Designing an antibody Fv against a phosphopantetheine attachment site

The target is a phosphopantetheine attachment site from Actinomycetes.

Target sequence: MSTTKTVPEFLTAFLRARCPDIDSVGPDDDLVDTGVLNSMHFVELLYLIEAELGTEISLDEVSTDDFRTVSRITRRFFTPGHGLGATAKE

Starting Fv, with VH and VL each numbered sequentially: VH: QVQLVQSGAEVKKPGSSVKVSCKASGGTDSKSLLHWVRQAPGQGLEWMGEILIKKNLEDYNQRFKGRVTITADESTSTAYMELSSLRSEDTAVYYCARSSENTISFPLPIWGQGTLVTVSS VL: DIVMTQTPLSLSVTPGQPASISCRSSQSLLLSGGTIYLHWYLQKPGQSPQLLIYEVSKRFSGVPDRFSGSGSGTDFTLKISRVEAEDVGVYYCMQSVNSEFTFGQGTKLEIK

The predicted pose of the binder on its target:
Amino acid sequence: MSTTKTVPEFLTAFLRARCPDIDSVGPDDDLVDTGVLNSMHFVELLYLIEAELGTEISLDEVSTDDFRTVSRITRRFFTPGHGLGATAKE
Amino acid sequence: QVQLVQSGAEVKKPGSSVKVSCKASGGTDSKSLLHWVRQAPGQGLEWMGEILIKKNLEDYNQRFKGRVTITADESTSTAYMELSSLRSEDTAVYYCARSSENTISFPLPIWGQGTLVTVSS
Amino acid sequence: DIVMTQTPLSLSVTPGQPASISCRSSQSLLLSGGTIYLHWYLQKPGQSPQLLIYEVSKRFSGVPDRFSGSGSGTDFTLKISRVEAEDVGVYYCMQSVNSEFTFGQGTKLEIK
Repeated sequence: MSTTKTVPEFLTAFLRARCPDIDSVGPDDDLVDTGVLNSMHFVELLYLIEAELGTEISLDEVSTDDFRTVSRITRRFFTPGHGLGATAKE
Repeated sequence: QVQLVQSGAEVKKPGSSVKVSCKASGGTDSKSLLHWVRQAPGQGLEWMGEILIKKNLEDYNQRFKGRVTITADESTSTAYMELSSLRSEDTAVYYCARSSENTISFPLPIWGQGTLVTVSS
Repeated sequence: DIVMTQTPLSLSVTPGQPASISCRSSQSLLLSGGTIYLHWYLQKPGQSPQLLIYEVSKRFSGVPDRFSGSGSGTDFTLKISRVEAEDVGVYYCMQSVNSEFTFGQGTKLEIK
């Protein structure tokens, strides 16, 4: 998929560590219903996103649907004009 | 400061179920996970599962799959652990514990007082 | 599951003497940006476990500096430079990699 270059490298690394078949995970595959993204992984991923963006993200600012697929994570946090409020340093 | 207060001791018969509650007093931070850990008499610690209360996302130790259910009521900052099909080997103290919100490695700095569950014929 | 193996399982120590407890994991505990997911707890008699050391070597708030942790890879050590009577209890290492946390078997520390 040509869009794998638009996916942040840390997100690919995170999924590779949790999903042995990373190449079979498409950008619209459900991470929540498949169990790839459980309670611990959700929080862990959120911390990694905070570190990448240099900002704190409240759970009130996000939904589980924001994390349901690689496409949604990318759109929510890593696309120009995404809805994060505070300007991160960097 | 945050405390975890658990429900009282229970005596149960084999084959029944038990539901232990764990209430966070002094608030619950938004990213903390709530864990359940048990300790049989004279034995070590065994992790049972966890929940992110704010998102109602849970995960379980595979050894308990099908027997343990972790739920939460976010309006009361209370989590519940229900263990079904009880056996005498399930006699233990059941602890809830809370992870640190600022540490990706999930240490458990805050523990409840423990709830003794006794399963006897 | 990651198996955590502690040695020794029991220690008798004269007050003021050092103590050392070893913990081995069946696989690496290194994840997420170089962080090692290894923690130490003390359970004093009749009490809930309390966090002593997190991420191998970081002392939790209020933990005396006579406690120190070290290690890398799969081998970790908790040291008490001078054992005091209040240090009596069972020490556990714990790994928090992935969703299935596991504890070592525990090391009981007693005063001679």

Every structure and binding outcome described here is a computational prediction, not a measurement.

The first candidate, VH Lys55→Phe/Glu58→Pro/Glu101→Ser, is predicted to bind about as tightly as the starting design. In CDR-H2, Lys55 lies against target Phe42 and Leu59 and hydrogen bonds to the target backbone at Leu59 and Val62. Phenylalanine cannot make those bonds, but keeps the packing and reaches target Thr64. VH position 58 stays peripheral, while position 101 in CDR-H3 loses its backbone hydrogen bond to target Tyr47, and some packing elsewhere loosens. Gains and losses may cancel. The starting design remains the best design so far.

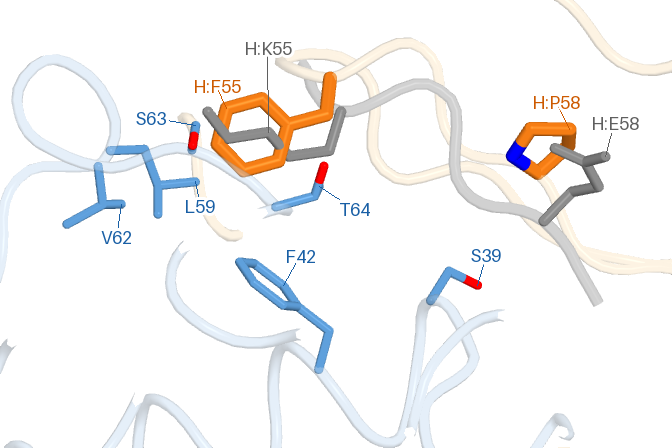
VH Lys55→Phe/Glu58→Pro near target Ser39, Phe42, Leu59 and Thr64, with old side chains in gray, new ones in orange and target residues in blue. These views use one predicted model apiece and draw its polar contacts as dashes; only those that persist from model to model count as bonds in the text.

With VH Ser30→Lys/Lys31→Glu, both in CDR-H1, the Fv is predicted to bind more weakly. Position 30 only grazes the target in either form. Lys31, however, rests against target Leu46, Tyr47 and Leu59, forms a salt bridge with target Glu50 and hydrogen bonds to the backbone of target Ile57. Glutamate keeps none of this, plausibly because it is shorter and oppositely charged. VH Leu33 also loses some packing, and VH Glu74 ends up near the like charge of target Asp60.

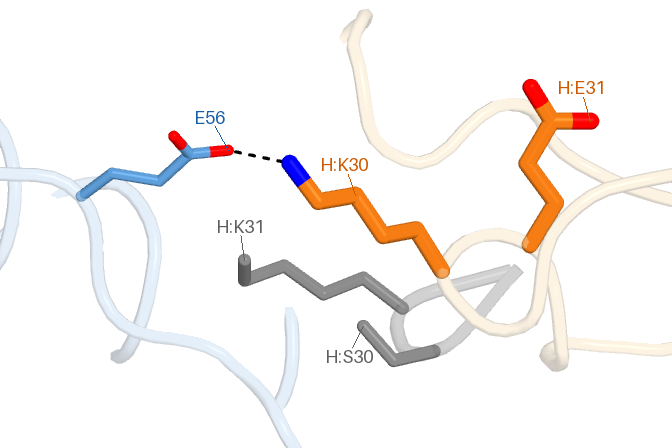
VH Ser30→Lys/Lys31→Glu with target Glu56, the earlier binder superimposed on the new pose.

Pairing VH Lys31→Trp with VL Asn98→Phe gives a candidate predicted to bind far more weakly. No reliable arrangement of the complex emerges, so its contacts cannot be read. VL Asn98, in CDR-L3, had little contact to lose, whereas a bulky, neutral ring at VH 31 cannot reproduce the lysine's salt bridge. Either replacement could contribute.

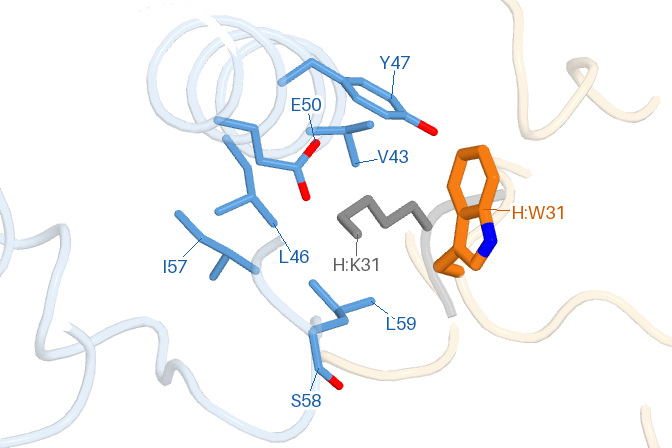
VH Lys31→Trp with target residues including Leu46, Tyr47, Glu50 and Leu59.

The candidate carrying VH Asp59→Gly/Asn102→Ile is predicted to bind more weakly. Asp59 in CDR-H2 sits against target Asn38 and hydrogen bonds to it, and glycine has no side chain to do either. In CDR-H3, the isoleucine gives up only a faint contact with target Tyr47. The lost polar contact is the more obvious explanation, although the two effects are not separated.

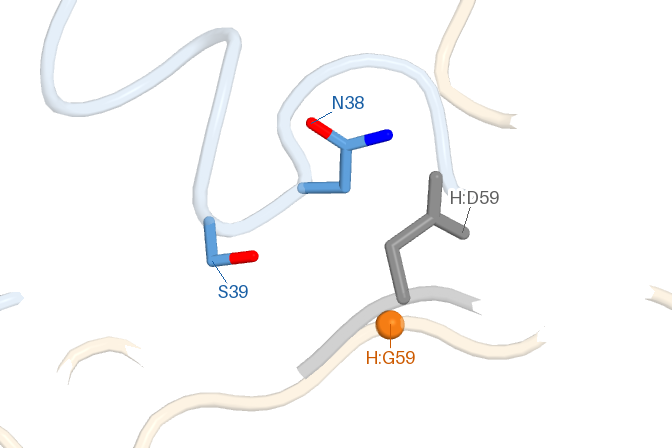
VH Asp59→Gly beside target Asn38 and Ser39.

When VH Lys31→Ile is combined with VL Ser99→Asn, the Fv is predicted to bind more weakly. Isoleucine lacks the lysine's charged tip and does not retain its packing either, which suggests that hydrophobicity alone is insufficient here. VL Asn99 in CDR-L3 settles against target Met40, and VH Glu50 and Leu52 against target Ser39, but these gains apparently do not compensate.

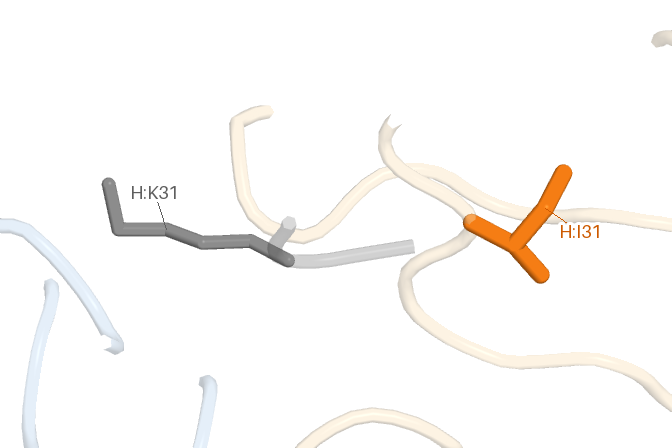
VH Lys31→Ile, with the earlier binder superimposed on the new pose.

Two alanine replacements, VH Leu33→Ala/Glu101→Ala, yield a design predicted to bind more weakly. Leu33 in CDR-H1 covers target Ser39, Met40 and Val43, and a lone methyl group makes no lasting contact there. VH position 101 keeps its hydrogen bond to target Tyr47, since that bond uses the binder's backbone. The missing leucine packing is therefore the likelier cause.

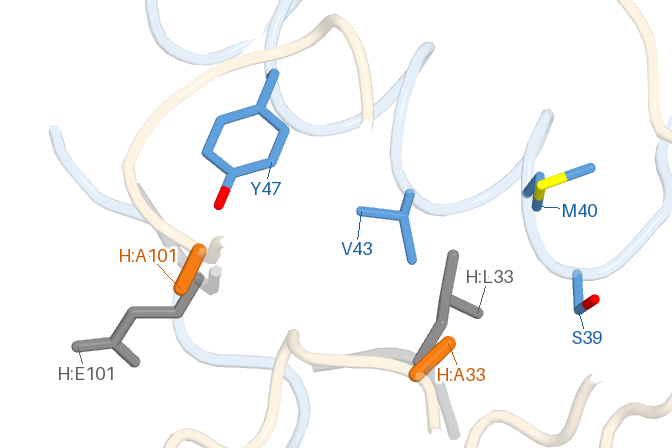
VH Leu33→Ala/Glu101→Ala with target Ser39, Met40, Val43 and Tyr47.

VL Tyr37→Phe/Asn98→Thr leaves predicted binding about the same. Removing the hydroxyl of Tyr37 in CDR-L1 removes a hydrogen bond to target Glu44, while position 98 remains at the fringe. Among other shifts, the VL Val97 backbone gains a hydrogen bond to target Arg18, and VL Ser99 meets target Met40. The tyrosine's bond seems either dispensable or compensated. The best design so far is unchanged.

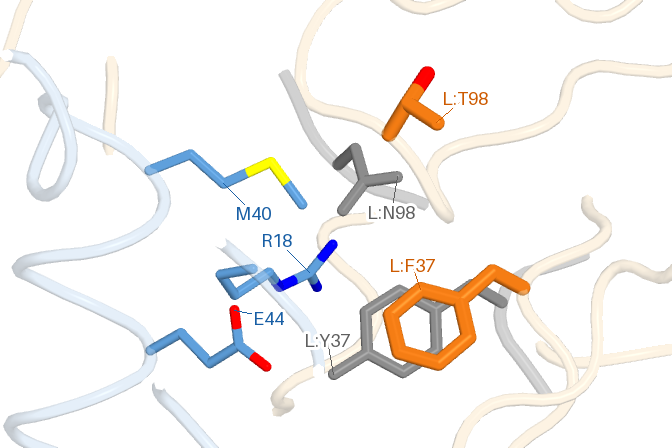
VL Tyr37→Phe/Asn98→Thr with target Arg18, Met40 and Glu44.

A candidate with VH Leu33→Trp/Lys54→Asn and VL Val97→Ile is predicted to bind far more weakly, and it cannot be placed on the target with confidence. Tryptophan may be too large for the space that leucine fills against target Ser39, Met40 and Val43. However, VH Lys54 in CDR-H2 also lay against target Leu59, and VL Val97 skimmed target Met40, so the cause remains open.

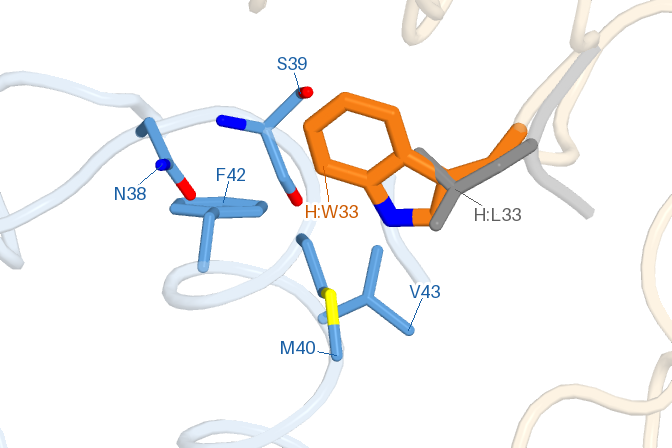
VH Leu33→Trp overlaid on the earlier design's pose, near target Ser39, Met40 and Val43.

For VH Ser30→Gly/Lys55→Phe, predicted binding is essentially unchanged. Position 30 still only brushes target Leu59. The phenylalanine ring spreads over target Phe42, Leu59, Val62, Ser63 and Thr64, but the lysine's hydrogen bonds vanish and VH Leu52 parts from target Leu59. Broader packing appears to be a roughly even trade for those losses, and neither replacement is kept from this candidate.

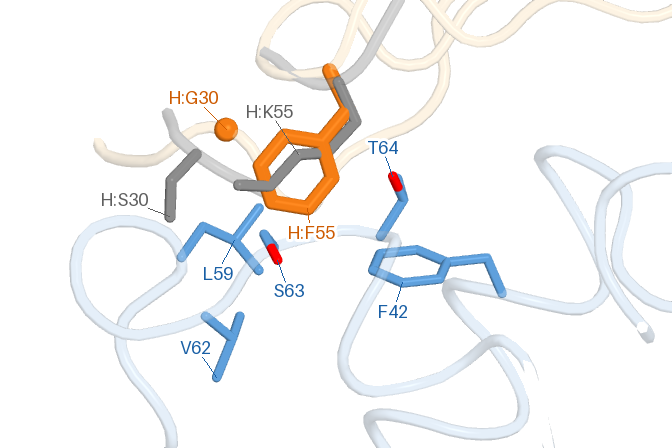
VH Ser30→Gly/Lys55→Phe with target Phe42, Leu59, Val62, Ser63 and Thr64.

The pair VH Leu57→Ile/Ile104→Met is predicted to bind about as tightly as the best design so far, which stays in place. In CDR-H2, isoleucine meets target Ser39, Phe42 and Thr64 just as leucine does. In CDR-H3, methionine holds on to target Tyr47 and Leu48 but leaves Glu44. Elsewhere, VH Lys31 gains a salt bridge to target Glu56, and VL Val97 a backbone hydrogen bond to target Arg18. Similar hydrophobic side chains seem acceptable in this setting.

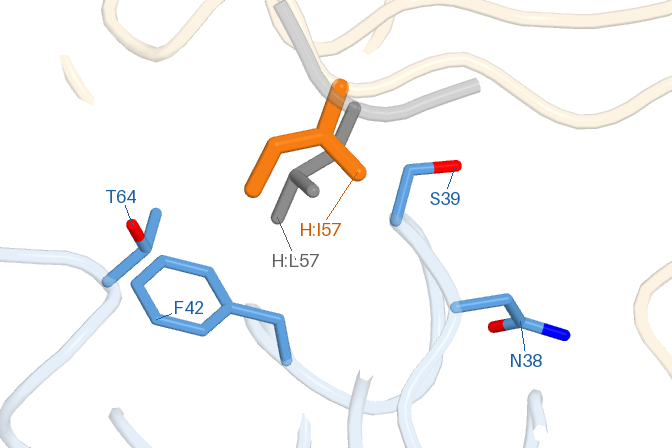
VH Leu57→Ile among target Asn38, Ser39, Phe42 and Thr64.

After VH Lys31→Met/Leu52→Phe, the Fv is predicted to bind far more weakly. The modelled complex is too uncertain to interpret, so only the old contacts offer clues. Methionine resembles the lysine's long stem but cannot form a salt bridge with target Glu50. Leu52 in CDR-H2 nestles among target Phe42, Val43 and Leu59, where a rigid ring may crowd its neighbors.

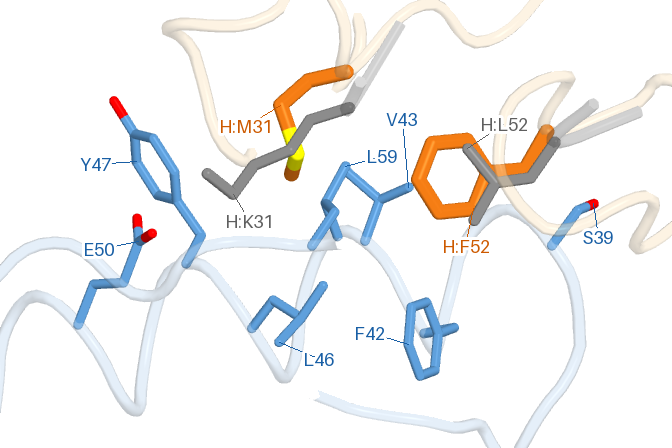
VH Lys31→Met/Leu52→Phe with target residues including Phe42, Val43, Glu50 and Leu59.

Introducing VH Leu33→Tyr/Leu57→His produces a candidate predicted to bind far more weakly, with no dependable bound structure. Both leucines lay against the target helix that carries Ser39, Met40, Phe42 and Val43. Rings with polar groups may fit this largely hydrophobic surface poorly. Smaller and larger residues at VH 33 have now both accompanied losses, suggesting a size preference, though always alongside other replacements.

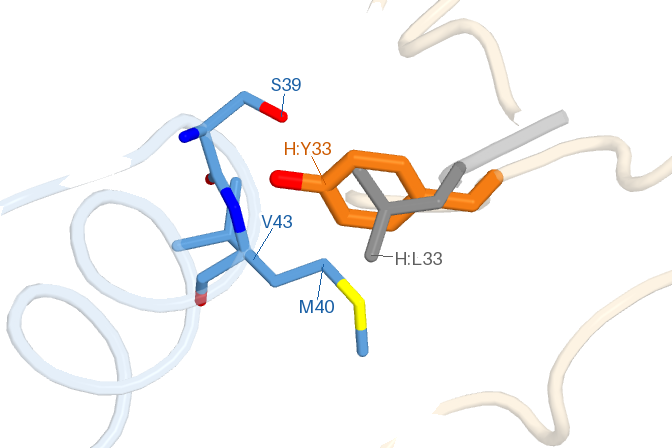
VH Leu33→Tyr beside target Ser39, Met40 and Val43.

With VH Lys55→Phe and VL Ser32→Tyr, the Fv is predicted to bind more tightly. VH Phe55 again exchanges hydrogen bonds for wider packing. In CDR-L1, Ser32 scarcely reached target Glu44 and Leu48, whereas tyrosine lies against both, extends to target Phe14 and Ala17, and hydrogen bonds to Glu44. VL Val97 and Ser99 also pick up contacts with target Arg18 and Met40, respectively. Because earlier candidates containing Phe55 showed no clear change, the tyrosine probably supplies the gain, its ring and hydroxyl suiting a mixed hydrophobic and acidic patch. It is not tested alone, however. Both replacements are carried forward in the new best design so far.

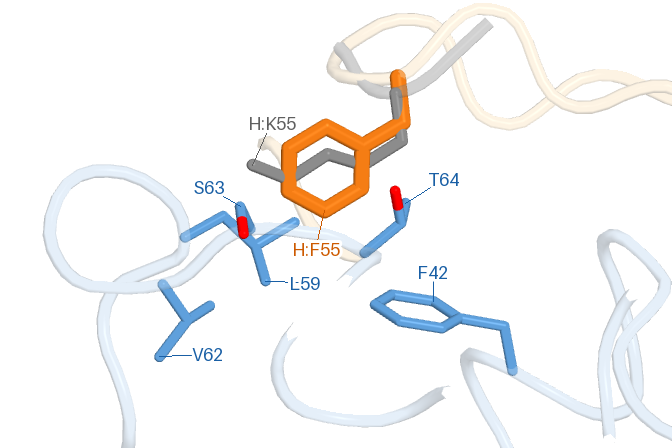
VH Lys55→Phe with target Phe42, Leu59, Val62, Ser63 and Thr64.

Built on that design, the candidate with VH Leu57→Ile and VL Ser96→Gly is predicted to bind more weakly. This time the isoleucine keeps target Ser39 but swaps Phe42 for Asn38. VL position 96 hardly meets target Met40 either way, yet its CDR-L3 neighbors shift: Val97 loses its hydrogen bond to target Arg18, and Ser99 gains one to target His41. Since Ile57 was tolerated earlier, the loss may reflect its new surroundings or a loop loosened by glycine.

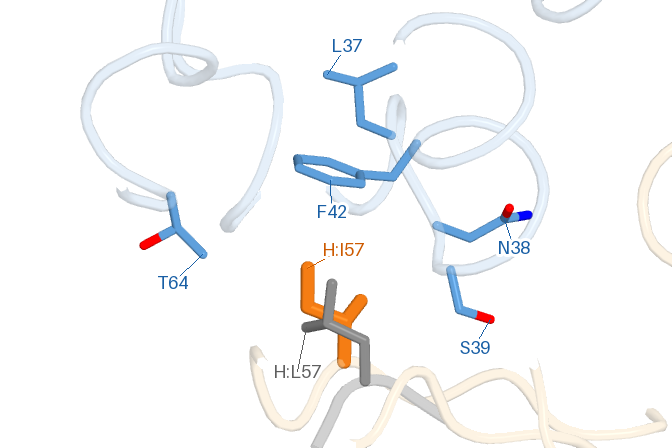
VH Leu57→Ile near target Asn38, Ser39, Phe42 and Thr64.

The triple replacement VH Ser30→Lys/Leu57→Ile/Phe106→Arg gives an Fv predicted to bind far more weakly. Phe106 in CDR-H3 presses against target Met40, Val43 and Glu44, while arginine finds no stable contact. VH position 30 stays marginal, position 57 loses target Phe42, and hydrogen bonds from VH Asn102 to target Tyr47 and from VL Tyr32 to target Glu44 disappear. Putting a charge in place of a well-packed ring is a plausible cause, though not an isolated one.

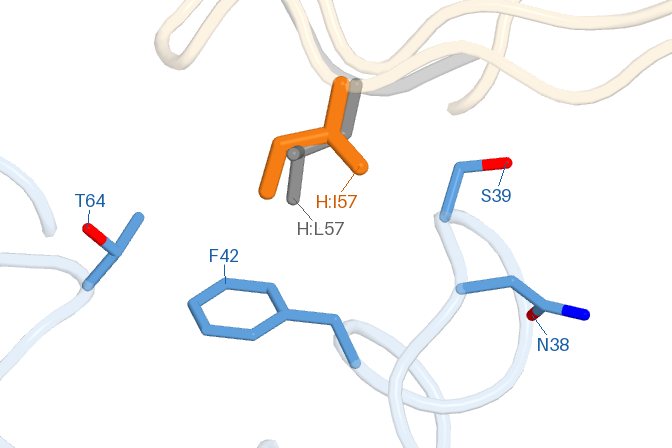
VH Leu57→Ile with target Asn38, Ser39, Phe42 and Thr64.

With VH Ser30→Thr/Lys54→Asp/Asp59→Asn, the candidate is predicted to bind far more weakly, and its position on the target is unresolved. In the best design so far, VH Lys54 touches target Leu59 and forms a salt bridge with target Asp60, so aspartate could turn attraction into repulsion. Asparagine at VH 59 might also alter the hydrogen bond to target Asn38, while VH Ser30 had little contact to lose.

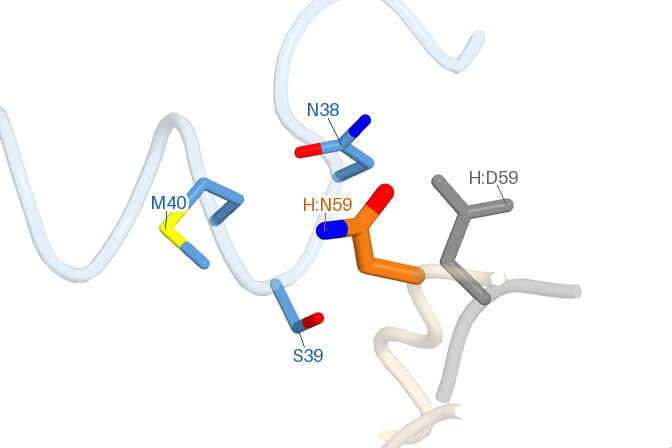
VH Asp59→Asn beside target Asn38, Ser39 and Met40.

Combining VH Glu58→Thr/Ser99→Thr with VL Asn98→Glu gives a design predicted to bind more tightly. The contacts do not explain why. Before and after, VH 58 only grazes target Ser39, VH 99 in CDR-H3 makes no persistent contact, and VL 98 skims target Arg18 and Met40. A loose attraction between the new glutamate and target Arg18 is conceivable but speculative. All three replacements are kept.

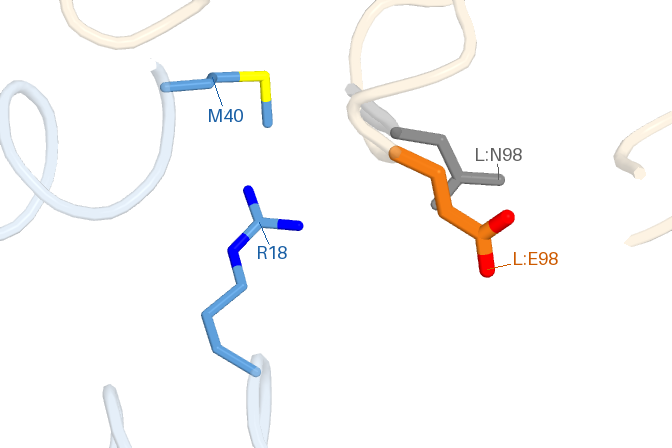
VL Asn98→Glu near target Arg18 and Met40.

This candidate is the best overall, carrying VH Lys55→Phe/Glu58→Thr/Ser99→Thr and VL Ser32→Tyr/Asn98→Glu. It is predicted to bind far more tightly than the starting design, with moderate confidence in the modelled interface.

Final sequence: VH: QVQLVQSGAEVKKPGSSVKVSCKASGGTDSKSLLHWVRQAPGQGLEWMGEILIKFNLTDYNQRFKGRVTITADESTSTAYMELSSLRSEDTAVYYCARTSENTISFPLPIWGQGTLVTVSS VL: DIVMTQTPLSLSVTPGQPASISCRSSQSLLLYGGTIYLHWYLQKPGQSPQLLIYEVSKRFSGVPDRFSGSGSGTDFTLKISRVEAEDVGVYYCMQSVESEFTFGQGTKLEIK

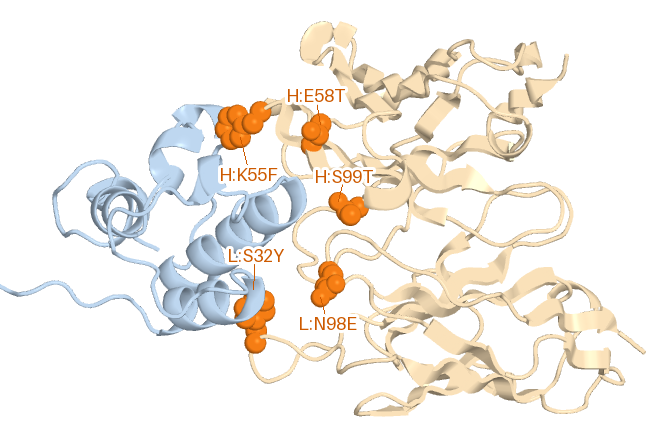
The whole final complex, with the target in pale blue, the binder in pale orange and side chains that differ from the start as orange spheres.

For this target, the predictions favor a closely fitted hydrophobic layer over the helical face running from Ser39 to Leu48. It is built from leucines at VH 33, 52 and 57, isoleucine or methionine at VH 104, and phenylalanines at VH 106 and VL 101. Tyrosine at VL 32 extends it toward target Phe14 and Ala17, and is favored together with phenylalanine at VH 55, which reaches target Val62 to Thor64.

Around that layer, the favored designs keep matched polar partners: VH Lys31 with target Glu50, VH Lys54 with target Asp60, VH Asp59 with target Asn38, and VH Glu50 with target Ser39 and the backbone of Met40. The hydroxyl of VL Tyr37 seems less important, and peripheral replacements can help without making clear new contacts.

Since every candidate changes several residues, the warnings are inferences. The predictions argue against replacing VH Lys31, shrinking or enlarging VH Leu33, putting rings at VH 52 or 57, reversing the charge at VH 54, removing the side chain at VH 59, and exchanging the ring of VH Phe106 for a charged group.